# Shaping a minibinder for the bacterial UPF0102 protein SAMN02745190_02414

Target sequence: MNTKPLGNFGENVAADYLRQKRYTIMERQYRCKIGEIDIIARDNTGTVVFVEVKTRRNDNYGQPALAVTKHKQGKIIRTAMWYAHLKRFTQINFRFDVIEVYMYPNGEYRVQHYINAFEV

Starting binder, 68 residues: EDLSFSMSLDILLAALDYEKNEDLFLEDILEEEDEEDEEENRKFKKAYKKFVKEVKKYVEKKYGIKVD

The predicted pose of the binder on its target:
């Protein structure tokens, strides 16, 4: 369970961003024995998208998708495959995205969405 | 028994590359704090290894390649 208020806020912002882009939220904070995924959503083409959410203060600290380590990426990929297995999904395209939420001191925030962010 | 995903081959191979040493991988990520956790983890490891074997077979059949 995430006990940090900033991270919880960032996930809510990311989920709202995805809904505004016409994604359907399937899961929040999914956990199993081999890992966890912050958001699982379906985009408007039917692709299931597994999202890692990063929340940062001040948008001049830009280290977006490169901050997700290969170890973390591996856990997310295996967790996603296990999730799809348990849900008995058939004929499903999968995608792995990162969403960064940048918070300004005045309470405003900016969202940066990196599609297919796990390609290294 | 029949897997049906359209994940890219690159993603499937990346996941399977991390599974080359399944026992070591699972020991790295599974926490065992007491005997009940140990039993649950043992059952989970068995089911997960079976699933990984199915994914390997799926990749080999669909793409005509060998997966170590």
């Amino acid at each position: 369970m995430n006990t940090k208020p900033l991270g919880n806020f960032g996930e809510n912002v990311a989920a709202d961003y995805l809904r505004q882009k016409r994604y359907t939220i399937m899961e929040r904070q999914y956990r199993c024995k081999i890992g966890e995924i912050d958001i699982i959503a379906r985009d408007n083409t039917g692709t299931v998208v597994f999202v890692e959410v990063k929340t940062r203060r001040n948008d001049n600290y830009g280290q977006p998708a490169l901050a997700v380590t290969k170890h973390k990426q591996g856990k997310i990929i295996r967790t996603a495959m296990w999730y799809a297995h348990l849900k008995r999904f058939t004929q499903i395209n999968f995608r792995f995205d990162v969403i960064e939420v940048y918070m300004y001191p005045n309470g405003e925030y900016r969202v940066q969405h990196y599609i297919n962010a796990f390609e290294v | 028994e029949d897997l049906s995903f359209s994940m890219s081959l690159d993603i499937l191979l990346a996941a399977l590359d991390y599974e080359k040493n399944e026992d070591l991988f699972l020991e790295d990520i599974l926490e065992e704090e007491d005997e009940e956790d140990e039993e649950e983890n043992r059952k989970f490891k068995k089911a997960y290894k079976k699933f990984v074997k199915e994914v390997k077979k799926y990749v080999e059949k669909k793409y005509g390649i060998k997966v170590d």

The site centres on a target helix bearing Ile77, Arg78, Met81, Trp82 and His85. Target strands contribute Phe50, Phe94 and Phe96, and target loops add Lys33, Ile34 and Phe89. The binder meets this largely hydrophobic surface with an N-terminal loop, two helices and the loop connecting them.

All structures and binding effects here are predicted by computation, not measured in a laboratory. Each design is built from and compared with the reference, the best design so far. Residues belong to the binder unless marked as the target's.

## Met7 to Phe, Ile29 to Val, Glu54 to Gln

What do these mutations do to the starting binder? The modelled interface improves, and this design becomes the reference. In the N-terminal loop, Phe7 keeps methionine's contacts with target Met81, Phe94 and Phe96 and adds target Phe50 and Ala84. Val29 in the connecting loop leaves target Ile34, while position 54 in helix 2 still only grazes target His85. A ring plausibly suits the aromatic pocket, but no mutation is tested alone.

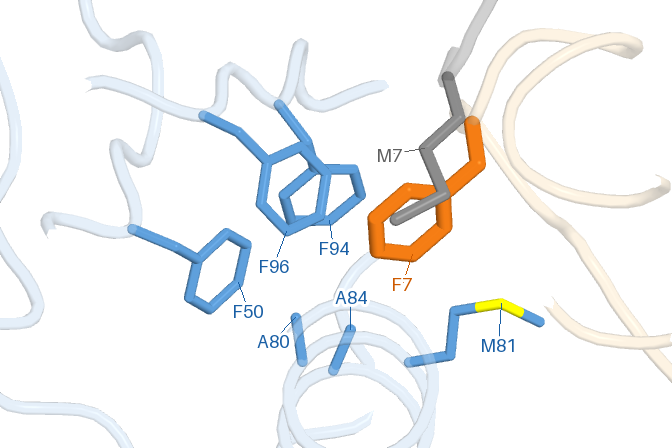
Met7 to Phe near target Phe50, Phe94 and Phe96, with the old side chain gray, the new one orange and target residues blue. Dashes in these pictures mark polar contacts in a single prediction; the text counts only contacts that most of the models share.

## Leu12 to Arg, Ala15 to Met, Phe51 to Leu

How do these changes across both helices fare? The design ranks worse. Leu51 keeps target Trp82 and His85 but loses target Met81, which Arg12 now only brushes. Met15 touches that methionine as alanine does, and Glu19 loses its salt bridge to target Arg78. Thinner packing and the missing bridge may both contribute.

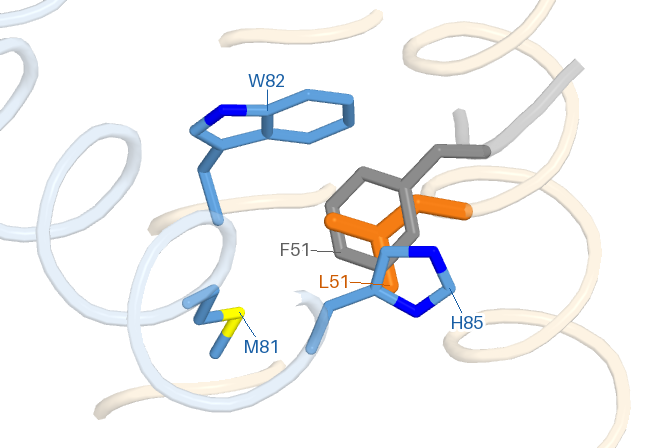
Phe51 to Leu beside target Met81, Trp82 and His85.

## Leu3 to Pro

What does proline do in the N-terminal loop? Computed binding goes up, and Pro3 is carried forward. Leucine only skims target His85, whereas proline rests against target Phe89, and Asp2 gains a hydrogen bond to target His85. Proline's restricted backbone may favor this arrangement, although the loop gives up contacts with target Thr90 and Ile92.

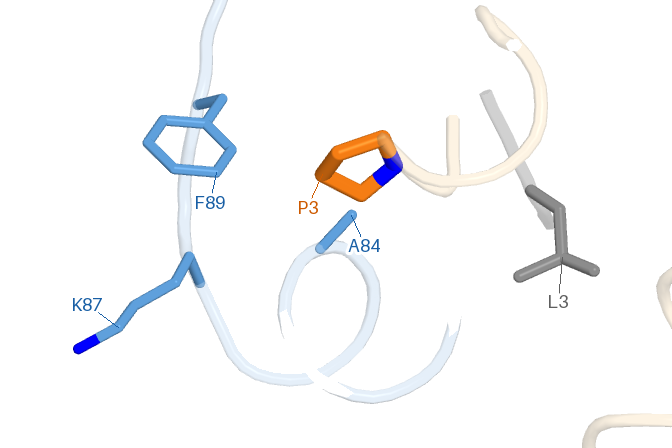
Leu3 to Pro near target Ala84, Lys87 and Phe89, with the old binder overlaid on the new pose.

## Phe7 to Met, Ala15 to Phe, Phe25 to Met

What comes of redistributing the aromatic rings? The design is superior by the score and becomes the reference. In helix 1, Ala15 reaches only target Met81, but Phe15 also covers target Ile77 and Arg78. Met7 keeps most pocket contacts, while Met25 in the connecting loop loses target Lys75. The broader reach of Phe15 is a likely explanation, though it is not isolated.

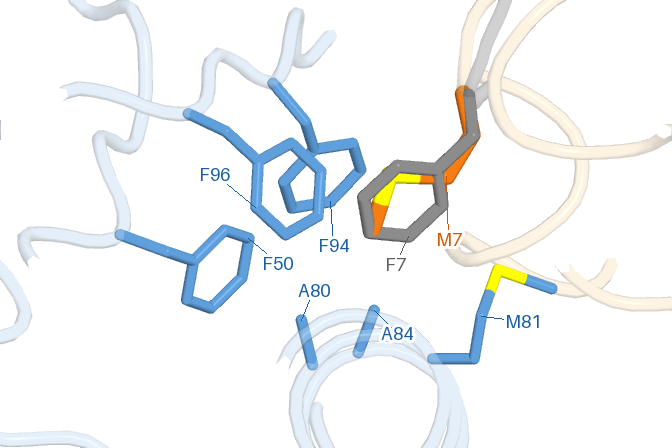
Phe7 to Met among target Phe50, Met81, Phe94 and Phe96.

## Glu19 to Trp

What if a large ring replaces this charge in helix 1? The modelled interaction gets weaker. Glu19 forms a salt bridge with target Arg78, whereas tryptophan finds no lasting partner. Charge pairing appears more useful here than bulk.

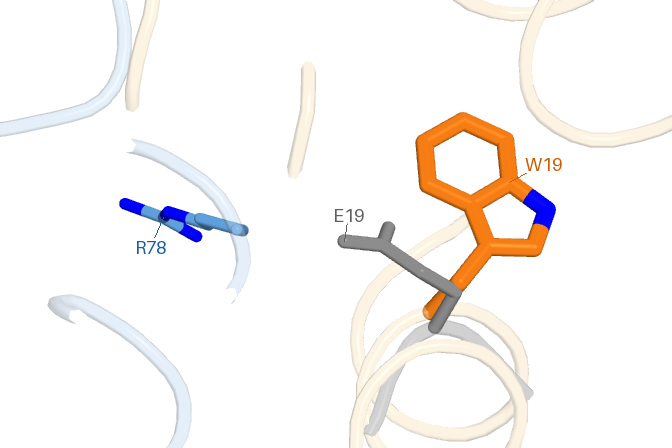
Glu19 to Trp beside target Arg78.

## Leu26 to Ile

Does side-chain branching matter here in the connecting loop? The ranking is essentially unchanged, so the reference stays. Isoleucine settles against target Ile34, which leucine only grazes, but the closer contact brings no evident benefit.

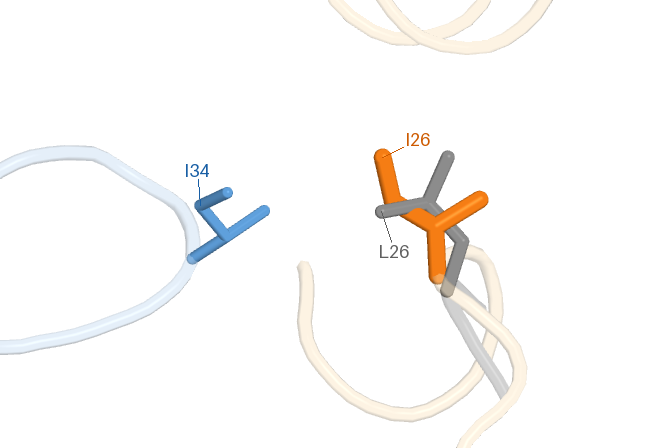
Leu26 to Ile beside target Ile34.

## Pro3 to Asn, Ser6 to Tyr, Leu24 to Ala

How does the binder respond to these loop mutations? The modelled interface deteriorates sharply. Asn3 loses proline's contact with target Phe89, position 6 moves from target Phe94 to target Gln91, and Asp2 leaves target His85. Position 24 has no stable contact either way, so a rearranged N-terminal loop is the likelier cause.

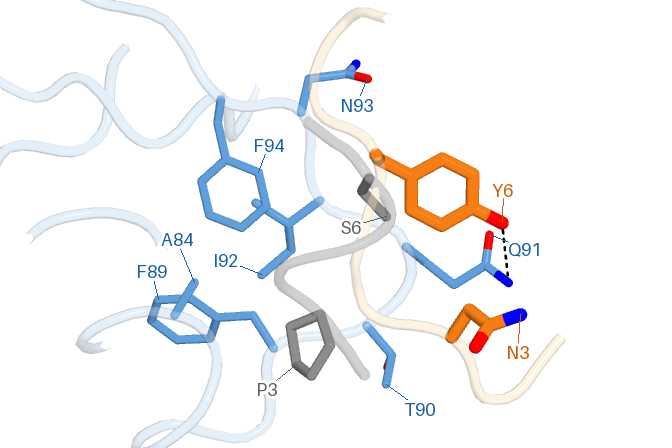
Ser6 to Tyr and Pro3 to Asn near target Phe89, Gln91 and Phe94.

## Met7 to Phe, Glu40 to Asp, Ala47 to Ser

What happens when Phe7 returns alongside two changes in helix 2? Computed binding holds about level, and the reference stands. Phe7 adds target Ala84, the shorter Asp40 loses the salt bridge to target Lys33, and position 47 still just brushes target Trp82. The effects may be small or may cancel.

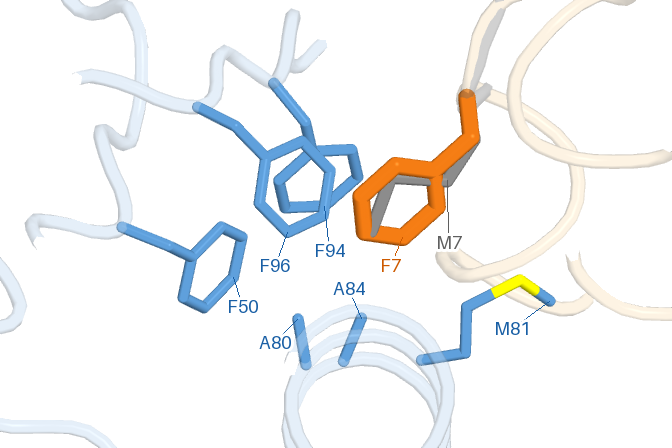
Met7 to Phe among target Phe50, Ala84, Phe94 and Phe96.

## Ser4 to Trp

What does extra bulk do at this loop position? The design ranks far worse. Serine lies against target Met81, but tryptophan sits on target Phe89 and Thr90. Asp2 loses target His85 and Met7 loses target Phe50, suggesting that one oversized side chain displaces its neighbors too.

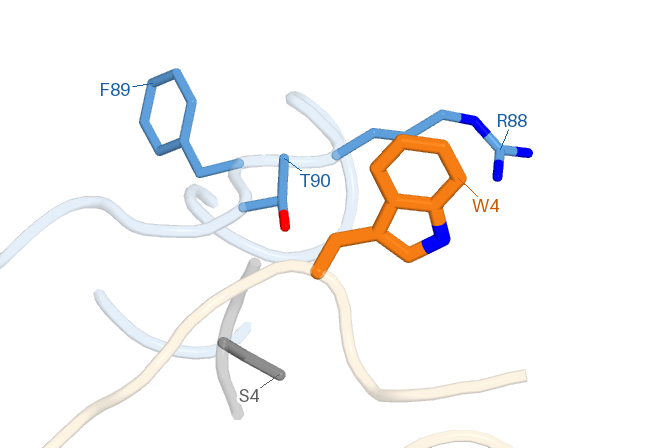
Ser4 to Trp near target Arg88, Phe89 and Thr90, with the old binder overlaid on the new pose.

## Ser4 to Thr, Ile11 to Thr, Leu30 to Arg

Where do two threonines and an arginine leave the design? It is about equal by the score and is not adopted. Thr4 keeps target Met81 and adds target Ala84 and His85. In helix 1, Thr11 retains target Phe96 but loses target Ile77 and Glu119. Arg30 leaves target Lys33, which its loop neighbors Leu26 and Glu27 pick up. Gains plausibly offset losses.

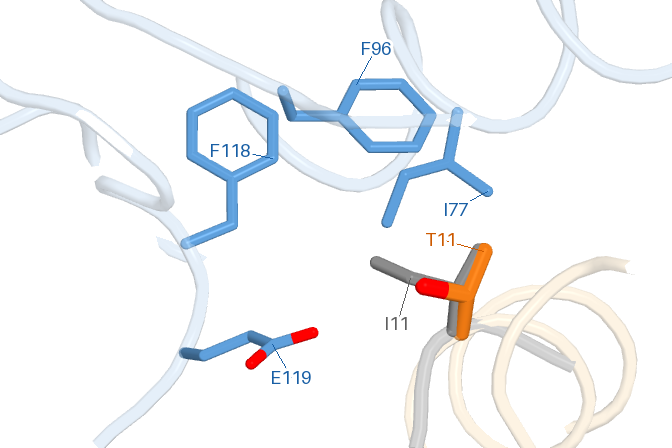
Ile11 to Thr near target Ile77, Phe96, Phe118 and Glu119.

## Leu12 to Lys

Does a charge at this helix 1 position make a difference? The modelled interaction stays about as strong, and the reference keeps leucine. Lysine largely gives up leucine's contact with target Met81, so that contact seems dispensable.

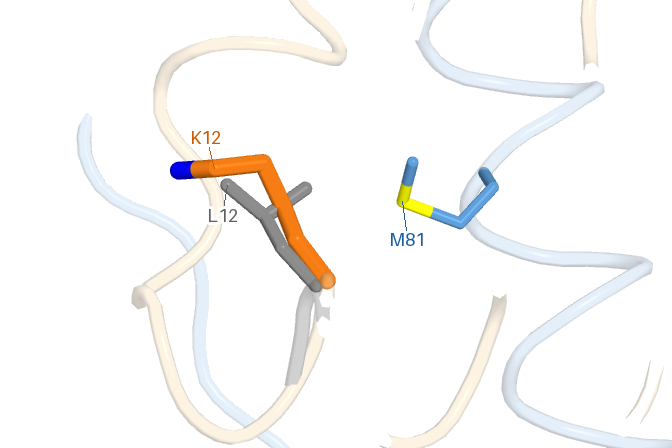
Leu12 to Lys beside target Met81.

## Ser4 to Glu, Phe15 to Gln, Leu24 to Glu

What follows from making these positions more polar? Computed binding goes down steeply. No reliable pose emerges, so the new contacts cannot be read. In the reference, Ser4 and Phe15 both lie against target Met81, and charged or strongly polar replacements may suit that hydrophobic patch poorly.

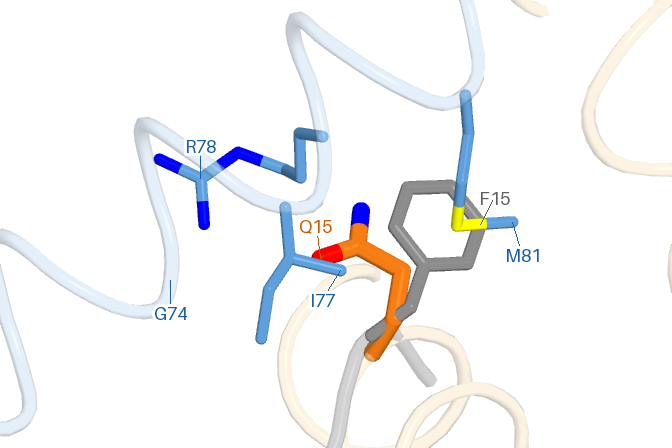
Phe15 to Gln with target Gly74, Ile77, Arg78 and Met81.

## Ala47 to Lys

How does helix 2 take a long, charged side chain here? The design ranks about the same, leaving the reference in place. Both alanine and lysine make only glancing contact with target Trp82, which suggests a tolerant position at the rim.

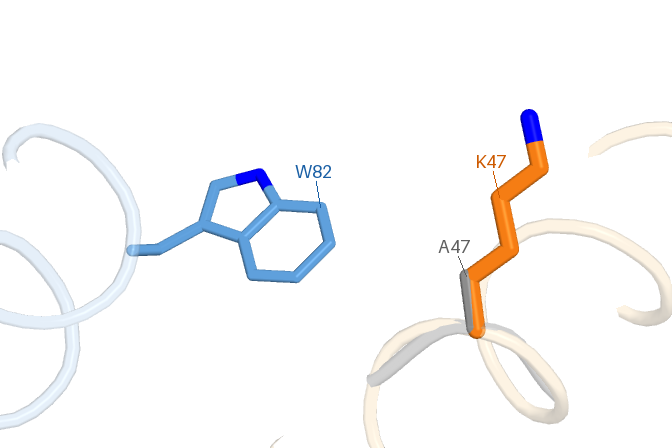
Ala47 to Lys beside target Trp82.

## Ile11 to Val, Phe15 to Gln, Glu40 to Lys

What is the effect of these helix mutations? The design is far inferior by the score, and its placement is too uncertain to assign contacts. It alters Ile11 and Phe15, which cover target Ile77 in the reference, and reverses the charge facing target Lys33. Gln15 appears in both designs with unresolved poses, which casts suspicion on it without isolating it.

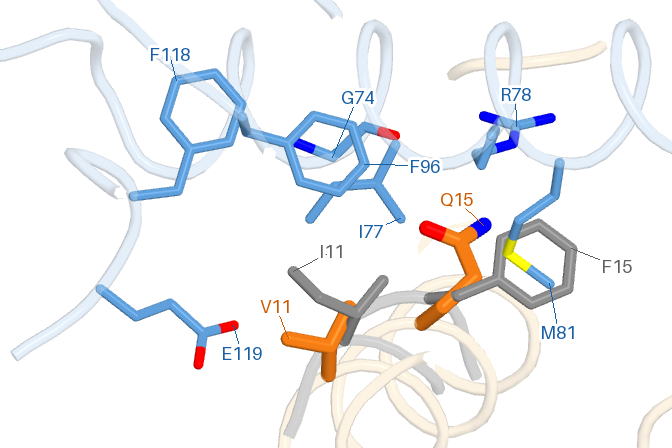
Phe15 to Gln and Ile11 to Val with target Ile77, Arg78, Met81 and Phe96.

## Asp2 to Asn, Ser4 to Val, Val55 to His

How do these changes to the N-terminal loop and helix 2 play out? The modelled interaction gets much weaker. Asn2 lacks aspartate's hydrogen bond to target His85, and position 4 moves from target Met81 to target Phe89, which Pro3 vacates. His55 still meets target Met81, so the contacts point mainly to the loop.

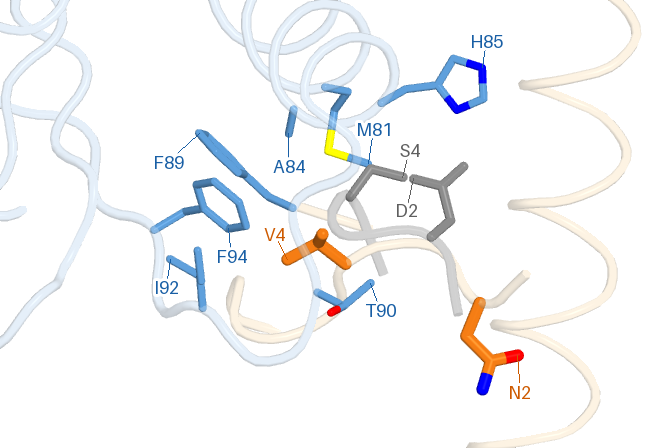
Ser4 to Val and Asp2 to Asn near target Met81, His85 and Phe89.

## Ser4 to Glu, Ile11 to Asn, Phe15 to Tyr

What if polarity rises while position 15 stays aromatic? The modelled interface deteriorates greatly. Tyr15 preserves the ring's contacts, but Asn11 loses target Ile77, Phe96 and Glu119. Glu4 moves from target Met81 to target Gln91, and Asp2 and Pro3 lose their partners. Positions 4 and 11 therefore look more responsible than 15.

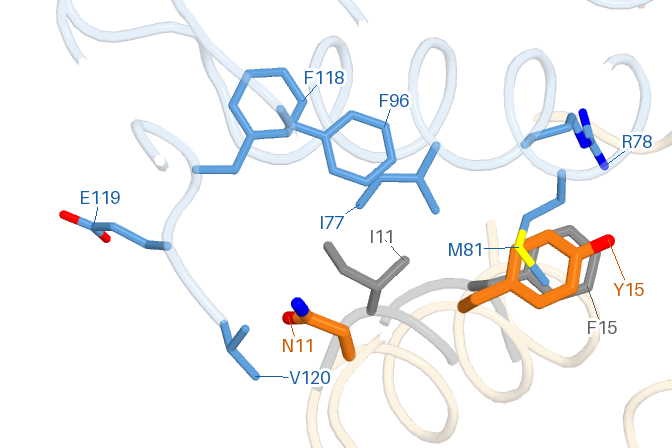
Phe15 to Tyr and Ile11 to Asn near target Ile77, Arg78, Met81 and Phe96.

## Asp2 to His, Pro3 to Lys, Leu12 to Gly

How does this combination compare with the reference? It ranks much worse, and the binder shifts on the target. His2 loses target His85, Lys3 trades target Phe89 for a faint touch on target Thr90, and Gly12 loses target Met81. The loop probably loses its anchoring, and flexible glycine may also loosen helix 1.

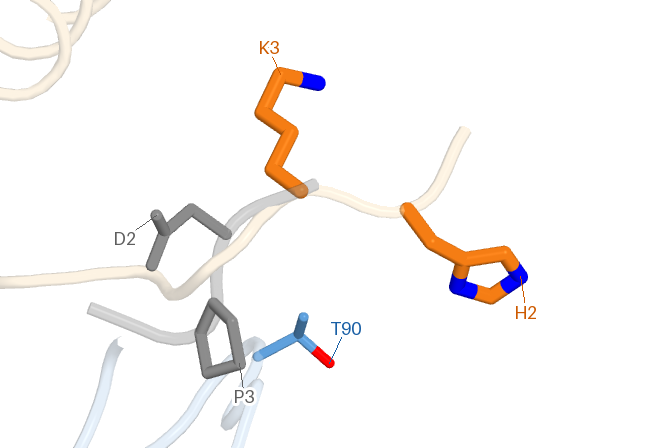
Pro3 to Lys and Asp2 to His near target Thr90, with the old binder overlaid on the new pose.

## Phe15 to Leu, Leu30 to Ile, Phe51 to Lys

What happens when a ring in each helix is replaced along with a loop leucine? Computed binding goes down a long way, and the pose moves. Leu15 no longer reaches target Arg78, and Lys51 loses target Trp82 and His85, while Ile30 keeps target Lys33. Broad rings seem to cover the target helix better, though the separate costs are unknown.

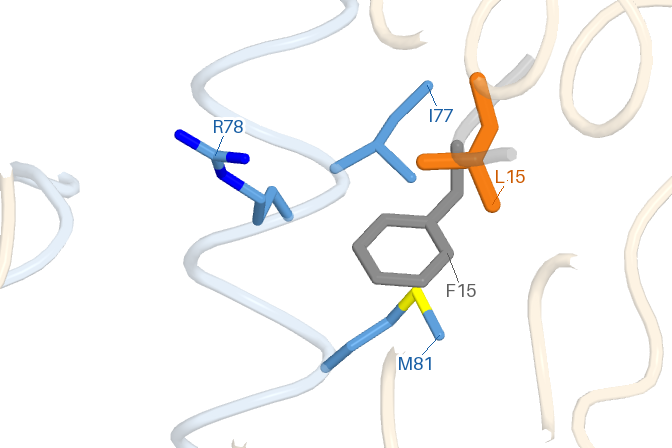
Phe15 to Leu beside target Ile77, Arg78 and Met81.

## Pro3 to Ile, Ala47 to Ser, Phe51 to Val

What do two branched side chains and a serine bring? By the score, the design is markedly inferior. Ile3 only skims target Phe89, and Asp2 leaves target His85. In helix 2, Ser47 gains closer contact with target Trp82, but Val51 falls short of target Met81. Both the disturbed loop and the smaller residue at 51 may contribute.

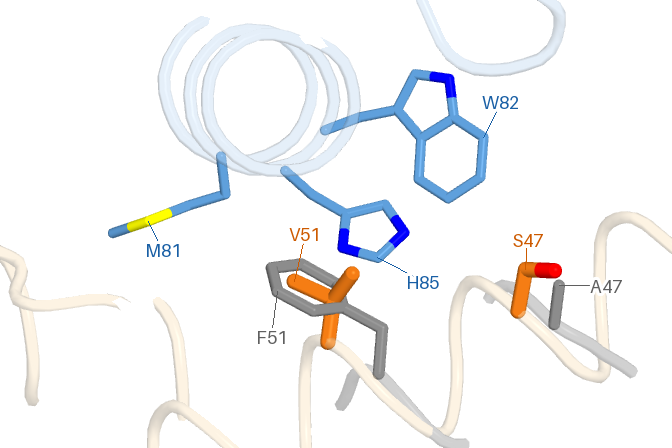
Phe51 to Val and Ala47 to Ser near target Met81, Trp82 and His85.

## The final design and what this target wants

The best design is the reference established by Phe7 to Met, Ala15 to Phe and Phe25 to Met. It ranks far better than the start, from which it differs by Leu3 to Pro, Ala15 to Phe, Phe25 to Met, Ile29 to Val and Glu54 to Gln.

Final sequence: EDPSFSMSLDILLAFLDYEKNEDLMLEDVLEEEDEEDEEENRKFKKAYKKFVKQVKKYVEKKYGIKVD

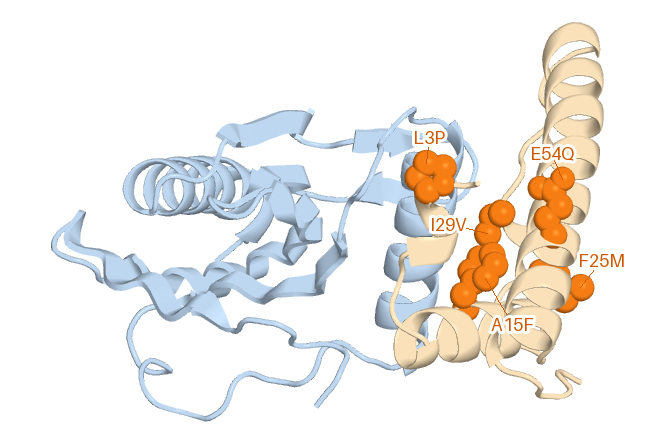
The final complex, with the target pale blue, the binder pale orange and side chains that differ from the start as orange spheres.

The predictions favor broad hydrophobic cover around target Met81: aromatic rings at binder positions 15 and 51, isoleucine at 11, and methionine or phenylalanine at 7 in the target's aromatic pocket. Phe44 and Tyr48 cover target Ile34 and Trp82, although no design varies them.

They also favor an N-terminal loop with Pro3 against target Phe89, Asp2 bonded to target His85, and a small serine or threonine at 4. Glu19 is worth keeping opposite target Arg78, while positions 12 and 47 tolerate lysine.

The clearest changes to avoid are tryptophan at 4 or 19. On evidence from combined mutations, the predictions also disfavor replacing Asp2 or Pro3, putting glutamate or valine at 4, and removing the rings at 15 and 51.